A tryptophan on a strand sits at the heart of this site, with a cluster of arginines to one side and an aromatic patch on a helix to the other. The target is an HTH iclR-type domain-containing protein from an Actinomycetota bacterium.

Target sequence: MSRGHGRNQRRAVELLAADERAREEGLPPAALRRALGLDRSNARRLVRSLIARGDLEWATDAETGAPHVKLTFWTCLRVVMQRERYRDEPEPVKRYP

The starting design is a 94-residue minibinder that meets the target with two helices: MSDEEREELQKALKGNYKFKREMDKEMKKMLRGYLKAVKKFEESDDEEEREKLLKEMQKFLIEAPEMQEKNIKENEKISKVVDKFEDSKDEEEE

Structure prediction before any mutation:
């Protein structure tokens, strides 16, 4: 459980960087929790740790006013640059350049 | 969930929206300025110009971490409000 925390942190960042919409709008915390298969307590802990690390920030859904989590400017930039540098890493879905 | 809790969340999110827009704008401006200064420094032969550009680059190295820390602290504050809202929502199933 504690050993899987780092994996869930990476998975969360990957989910929030998956496409332009996720990067721009983020995800509701519940959606992130469900995608990762975490209970509420562990998901809350994960989100707070990523915020404290500077990877996530809160945003607001423009239509509903509901809170979303998304990648910070610096983390989004880092992830995009890493994808450009290393394309032969394992990946679930291949992007078309 | 009380009207007071909902109003607290809305106020926090409204403030966060404004904070985030300005923070993103300033971070992008700062990064662009830094990269421009680095390029000019590498191309310059003028000692006075190089020294000025070093000071501009040094300013970035000091200010960017300060802006990141402000962003983290603001978002930690928002997390406390959101957690209260989500606790209330979990007890009310729609």

All structures, and every rise or fall in binding, come from computation and have not been checked by experiment. Each trial makes swaps in the template, meaning the best design so far, and is compared with it. Residues belong to the binder unless marked as the target's.

Problem 1. What is L13I/K28R predicted to do to the interaction with the target?

Solution. It loosens the modelled interaction. On helix 1, Leu13 rests against target Pro67, while Ile13 also reaches target Ala59 and Thr60. Arg28 touches target Phe73 as the lysine does. On helix 2, however, Ser79 and Val82 lose packing against target Trp58 and Pro67, so the branched isoleucine may seat the binder differently.

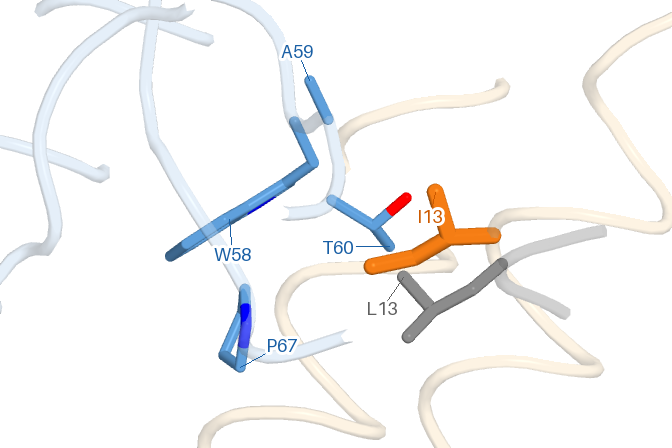
L13I near target Trp58, Thr60 and Pro67, with the old binder laid onto the new pose, the old side chain gray, the new one orange and target residues blue. Only one of the repeated predictions is pictured each time, with dashes for its possible hydrogen bonds; only those that persist from model to model count as bonds in the text.

Problem 2. Compared with the template, does M27E/D90E improve predicted binding?

Solution. No, it is on a par. Glu27 keeps the methionine's contacts with target Phe73 and Trp74 and adds a hydrogen bond to that tryptophan. Glu90, like the aspartate, forms a salt bridge with target Arg40. The aromatic patch seems to accept a polar neighbour at 27.

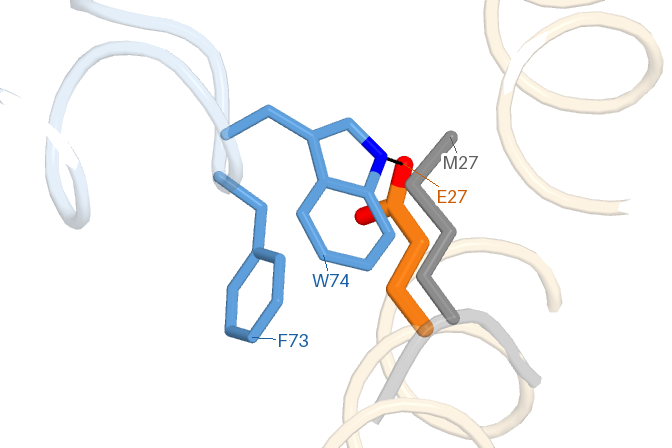
M27E beside target Phe73 and Trp74.

Problem 3. Would one expect M27L/E76K to bind less well than the template?

Solution. No, comparable binding is expected. Leu27 keeps target Phe73 but loses the methionine's contact with target Trp74, which Gln68 now touches. Lys76 settles against target Ala52, which the glutamate only grazes. Small gains and losses may cancel.

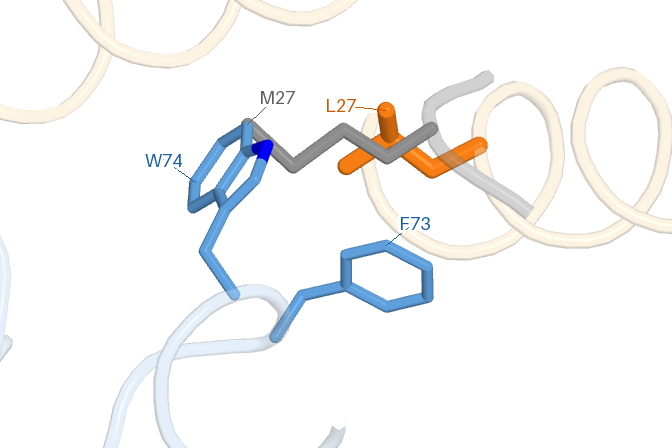
M27L with target Phe73 and Trp74.

Problem 4. Does I78V/S79G retain less predicted affinity than the template?

Solution. No, it retains about the same. Both helix 2 positions face target Trp58. The shorter Val78 still packs there, while Gly79 gives up the serine's hydrogen bond and nearly all contact, suggesting that this bond is dispensable.

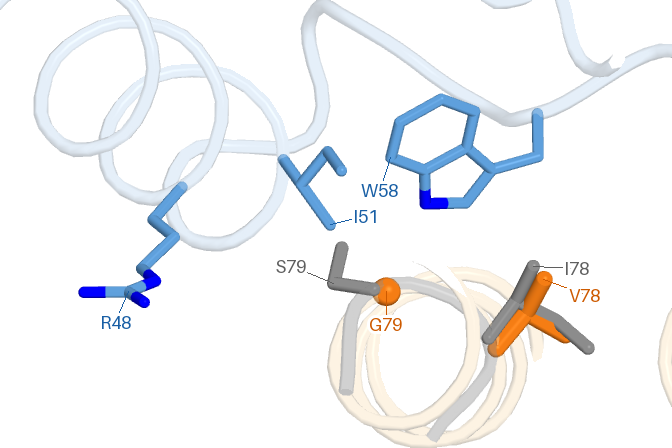
I78V/S79G near target Arg48, Ile51 and Trp58.

Problem 5. Is the predicted effect of L13I/I72H on affinity positive, negative or null?

Solution. Strongly negative. In the template, Leu13 covers target Pro67 and Ile72 lies against target Ala52 and Gly54. The variant cannot be placed reliably, so its contacts are unknown. A polar ring may suit that small alanine and glycine surface poorly, but L13I could share the blame.

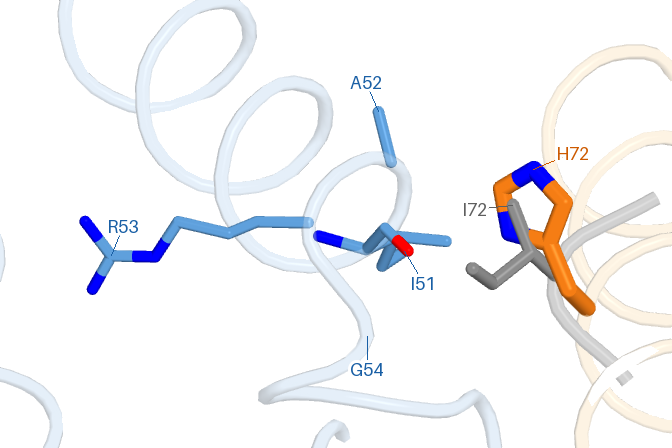
I72H beside target Ile51, Ala52, Arg53 and Gly54.

Problem 6. What does M27G/I72N do to the modelled interaction?

Solution. It loosens it greatly. Gly27 has no side chain to cover target Phe73 and Trp74, and Asn72 only brushes the surface where isoleucine packs on target Ala52 and Gly54. Stripping nonpolar contact from both helices probably outweighs the new bonds elsewhere, including one from Glu86 to target Arg44.

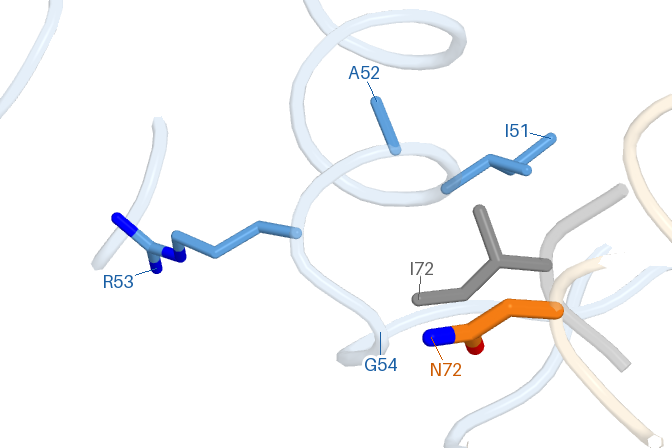
I72N beside target Ile51, Ala52, Arg53 and Gly54.

Problem 7. Is E86V/D90E computed to bind better than the template?

Solution. No, about equally. Near the end of helix 2, Val86 packs against target Pro29, which the glutamate hardly reaches. Glu90 moves its salt bridge from target Arg40 to target Arg33, and Glu94 takes up the former. The arginine cluster appears to offer interchangeable partners.

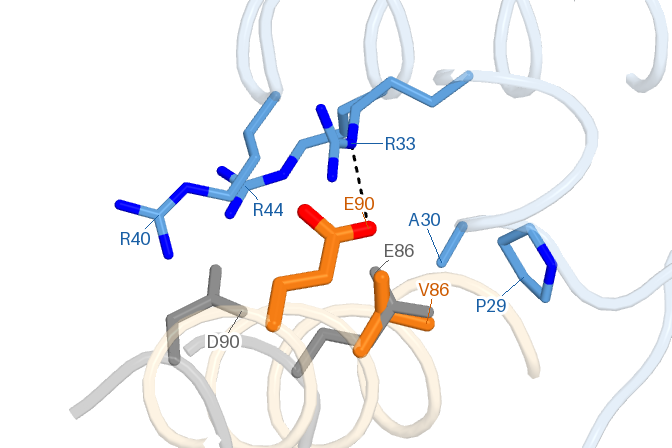
E86V/D90E among target Pro29, Arg33, Arg40 and Arg44.

Problem 8. Should one anticipate weaker binding from L31E/Q68L?

Solution. Yes, weaker binding is anticipated. Leu31 covers target Phe73 and Trp74, whereas Glu31 touches only target Leu77. Leu68 gains a contact with target Trp74 that the glutamine lacks, but this apparently cannot make up for trading a hydrophobic side chain for a charge at the aromatic patch.

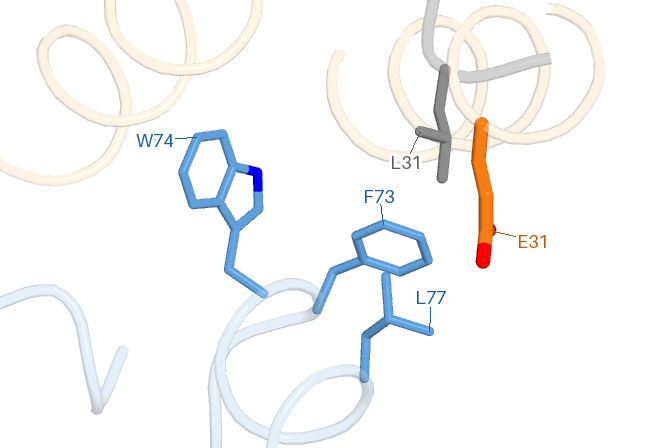
L31E near target Phe73, Trp74 and Leu77.

Problem 9. Does N71R/I72V hold less computed affinity than the template?

Solution. Yes, it holds less. The hydrogen bond from Asn71 to target Glu57 becomes a salt bridge, while the shorter Val72 keeps target Ala52 but loses target Gly54. Met27 also leaves target Phe73. Lost packing may cost more than the charge pair returns, though neither swap is tested alone.

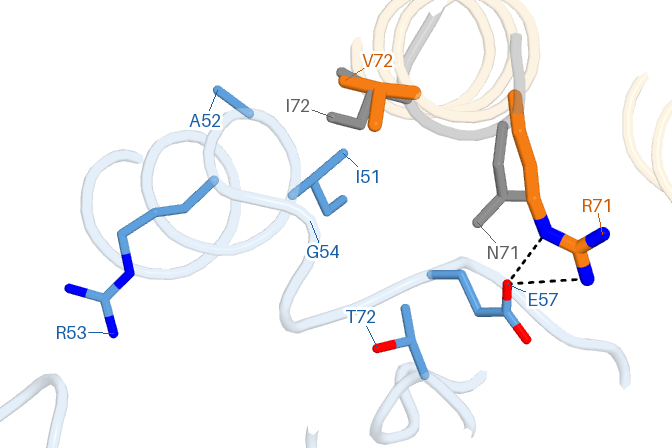
N71R/I72V near target Ala52, Gly54 and Glu57.

Problem 10. Does L31M/F60L have a positive, negative or null effect on predicted affinity?

Solution. Negative. Met31 keeps target Trp74 but loses target Phe73, and Leu60 fails to maintain the phenylalanine's contact with that tryptophan, although Met30 now touches it. Both replacements are hydrophobic, so shape and reach seem to matter here too.

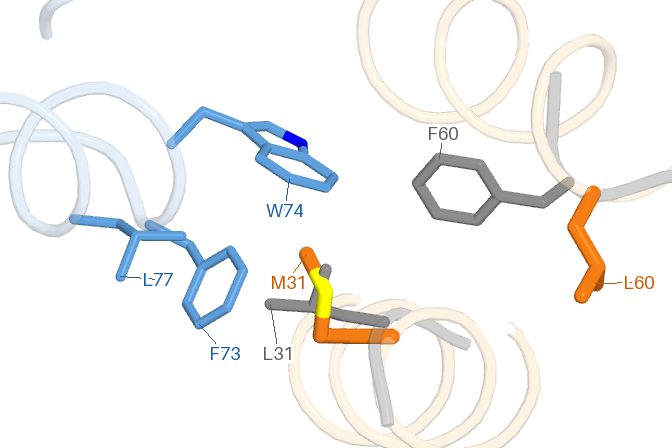
L31M/F60L around target Phe73, Trp74 and Leu77.

Problem 11. What is L13N/D83W expected to do to the interaction?

Solution. Nothing notable; the predicted interaction holds. Asn13 exchanges packing on target Pro67 for hydrogen bonds to target Thr60 and the backbone of target Gly65. Trp83 forfeits the aspartate's salt bridges to target Arg44 and Arg48, but lies against both and against target Val47 and Trp58. One kind of contact plausibly pays for another.

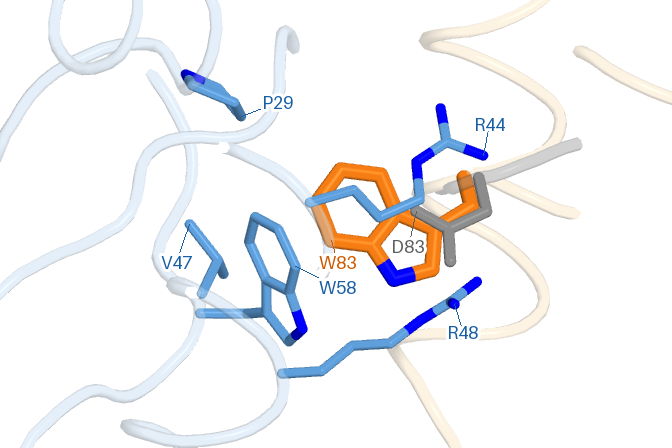
D83W among target Arg44, Val47, Arg48 and Trp58.

Problem 12. Does modelled binding improve on the template with M27L/E86M?

Solution. No, it stays about level. Leu27 again keeps only target Phe73, and Gln68 again picks up target Trp74. Position 86 scarcely meets target Arg44 as either glutamate or methionine, so there is probably little to lose.

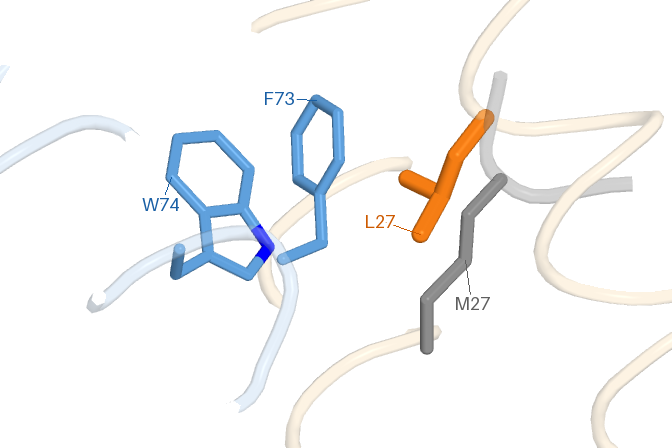
M27L next to target Phe73 and Trp74.

Problem 13. Would one expect N75F/S79V to bind less well than the template?

Solution. Yes, far weaker binding is expected. Asn75 fits against target Glu57 and Trp58 and hydrogen bonds to the latter's backbone, while Ser79 bonds to the same tryptophan. No dependable arrangement emerges for the variant. Since trial 4 tolerates losing the serine's bond, the likelier causes are the missing asparagine amide or added bulk at either position.

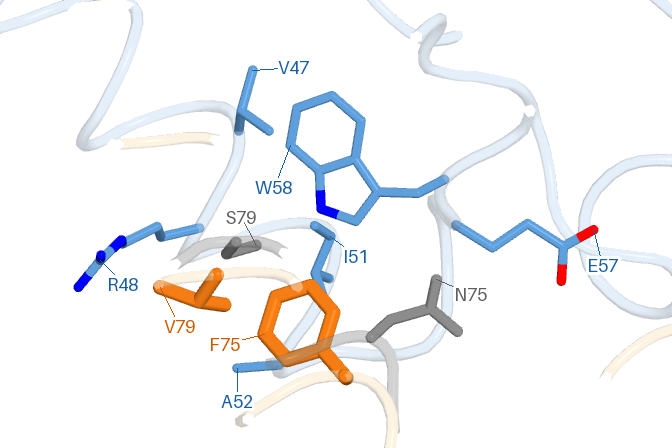
N75F/S79V near target Arg48, Glu57 and Trp58, with the variant laid onto the earlier design's pose.

Problem 14. Is L13I/N75H predicted to retain less affinity than the template?

Solution. Yes, much less. Ile13 spreads onto target Ala59 and Thr60 as in trial 1. His75 still bonds to the backbone of target Trp58, but the bond from its own backbone disappears, as does the one from Asn16. Leu31 also leaves target Phe73. The larger ring may disturb a closely fitted network along the strand, with L13I possibly contributing.

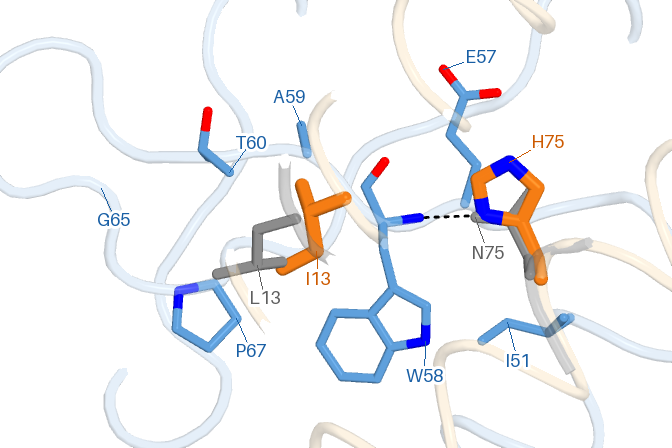
L13I/N75H along target Glu57, Trp58, Thr60 and Pro67.

Problem 15. Is the computed effect of M27S/A64R on affinity positive, negative or null?

Solution. Positive, and this variant replaces the starting design as the template. Ser27 keeps contact with target Phe73 and Trp74 and adds a hydrogen bond to the latter. Arg64 reaches that tryptophan where alanine makes no lasting contact, and Gln68 joins it. Arginine's long, flat-tipped side chain suits an aromatic ring. Glu27 makes a similar bond in trial 2 without benefit, which hints at Arg64 but does not isolate it.

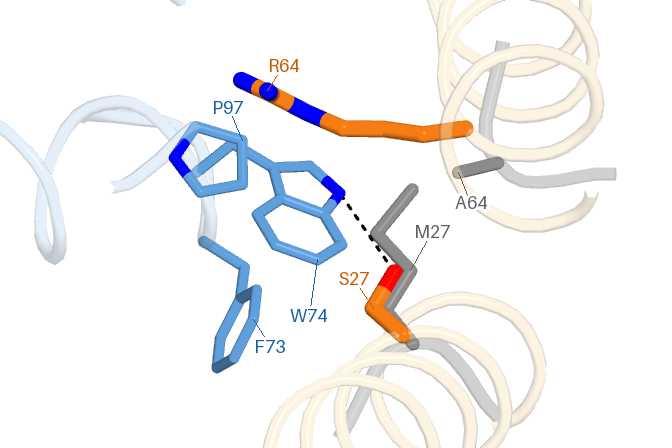
M27S/A64R near target Phe73, Trp74 and Pro97.

Problem 16. What does F60M/D90E do to the predicted interaction?

Solution. It loosens it. Met60 lacks the phenylalanine's contact with target Trp74, and Leu31 loses that ring too. Glu90 touches target Arg40 without the aspartate's salt bridge. D90E appears in earlier neutral trials, whereas both replacements of Phe60 accompany declines, so the missing phenyl ring is the stronger suspect.

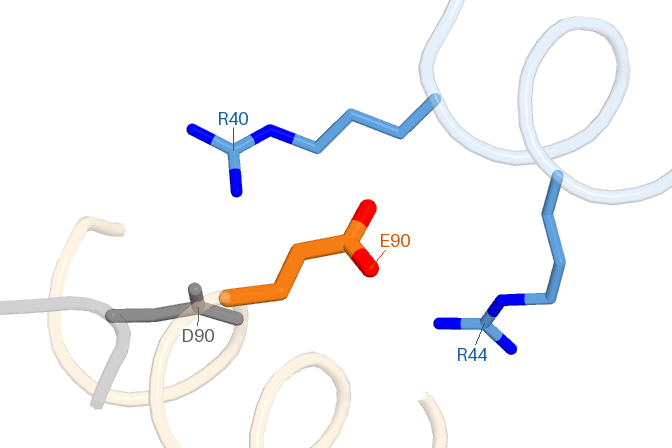
D90E beside target Arg40 and Arg44.

Problem 17. Compared with the template, does L54E/V82A show improved binding in the model?

Solution. Yes, predicted binding improves, and this becomes the template. Position 54 has no stable target contact before or after, and Ala82 touches target Trp58 and Pro67 just as valine does, so these contacts do not explain the gain. Elsewhere, Tyr17 and the backbone of Leu13 engage target Thr60, and Ser79 meets target Arg48. Perhaps the smaller alanine lets the helices settle closer.

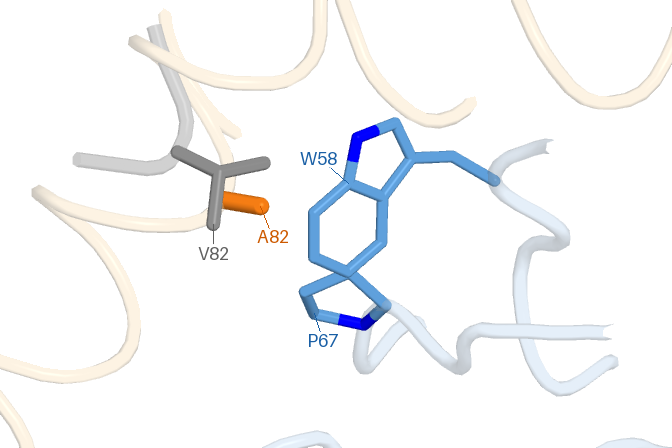
V82A beside target Trp58 and Pro67.

Problem 18. Should one anticipate weaker binding from Y34W/D83E?

Solution. Yes, much weaker binding is anticipated. Unlike the tyrosine, Trp34 packs against target Leu77, Val80 and Met81. Glu83 keeps the salt bridge to target Arg48 but loses the one to target Arg44. The binder shifts, and the backbone bond and tyrosine contact at target Thr60 vanish. The new packing may come at the price of the overall fit.

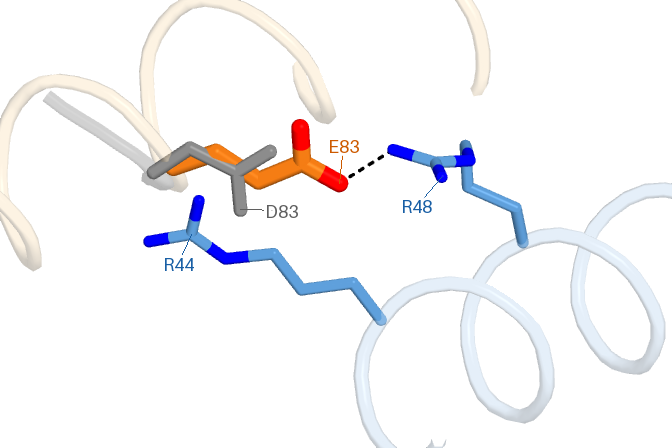
D83E beside target Arg44 and Arg48.

Problem 19. Does D24E/R64H retain less modelled affinity than the template?

Solution. Yes, far less. Glu24 escapes the aspartate's closeness to the like-charged target Glu57, and His64 still touches target Trp74. Yet the binder moves, and Leu13 and Tyr17 lose their hold around target Thr60 and Pro67. Histidine may be too short to stand in for arginine, but the local contacts do not explain so large a drop.

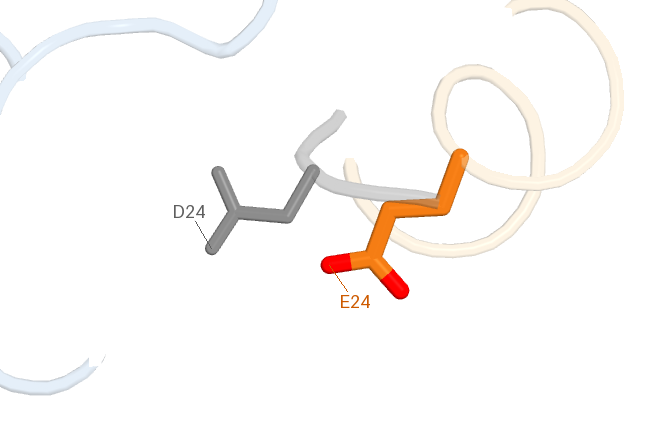
D24E with the old binder laid onto the new pose and no target residue near enough to draw.

The best design is the template from trial 17, carrying M27S/L54E/A64R/V82A. It is predicted to bind far better than the start, and its interface is modelled with confidence.

Final sequence: MSDEEREELQKALKGNYKFKREMDKESKKMLRGYLKAVKKFEESDDEEEREKLEKEMQKFLIERPEMQEKNIKENEKISKVADKFEDSKDEEEE

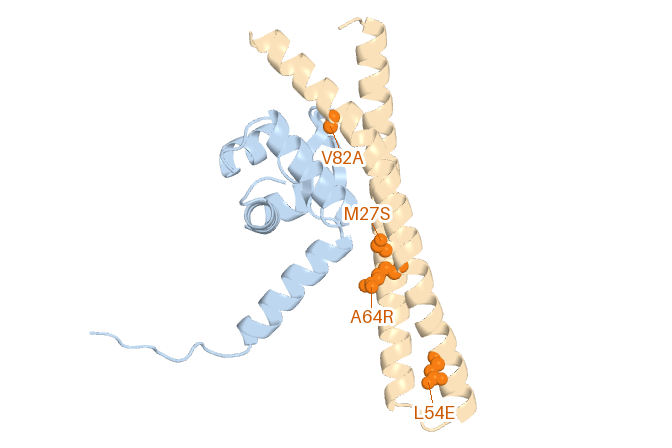
The whole final complex, with the target pale blue, the binder pale orange and side chains that differ from the start as orange spheres.

Along the target's strand, the predictions favor compact hydrogen-bonding side chains: Asn16 and Asn75 to the backbone of target Trp58, and Asn71 to target Glu57, which also pairs with Lys20. Nearby they favor Ile72 against target Ala52 and Gly54, a small residue such as Ala82 by target Trp58 and Pro67, and leucine at 13, where asparagine is also tolerated.

At target Phe73 and Trp74, they favor hydrophobic Leu31 and aromatic Phe60, together with the pairing of small Ser27 and long Arg64. The target's arginines are met by acidic residues at 83, 86, 87 and 90, although some of these salt bridges can be rerouted or traded for packing.

Because the swaps come in pairs, individual blame remains an inference. With that caution, the predictions argue against rings at 75, isoleucine at 13, replacing Leu31, Phe60 or Ile72, and combinations such as Y34W/D83E or D24E/R64H that shift the binder on its site.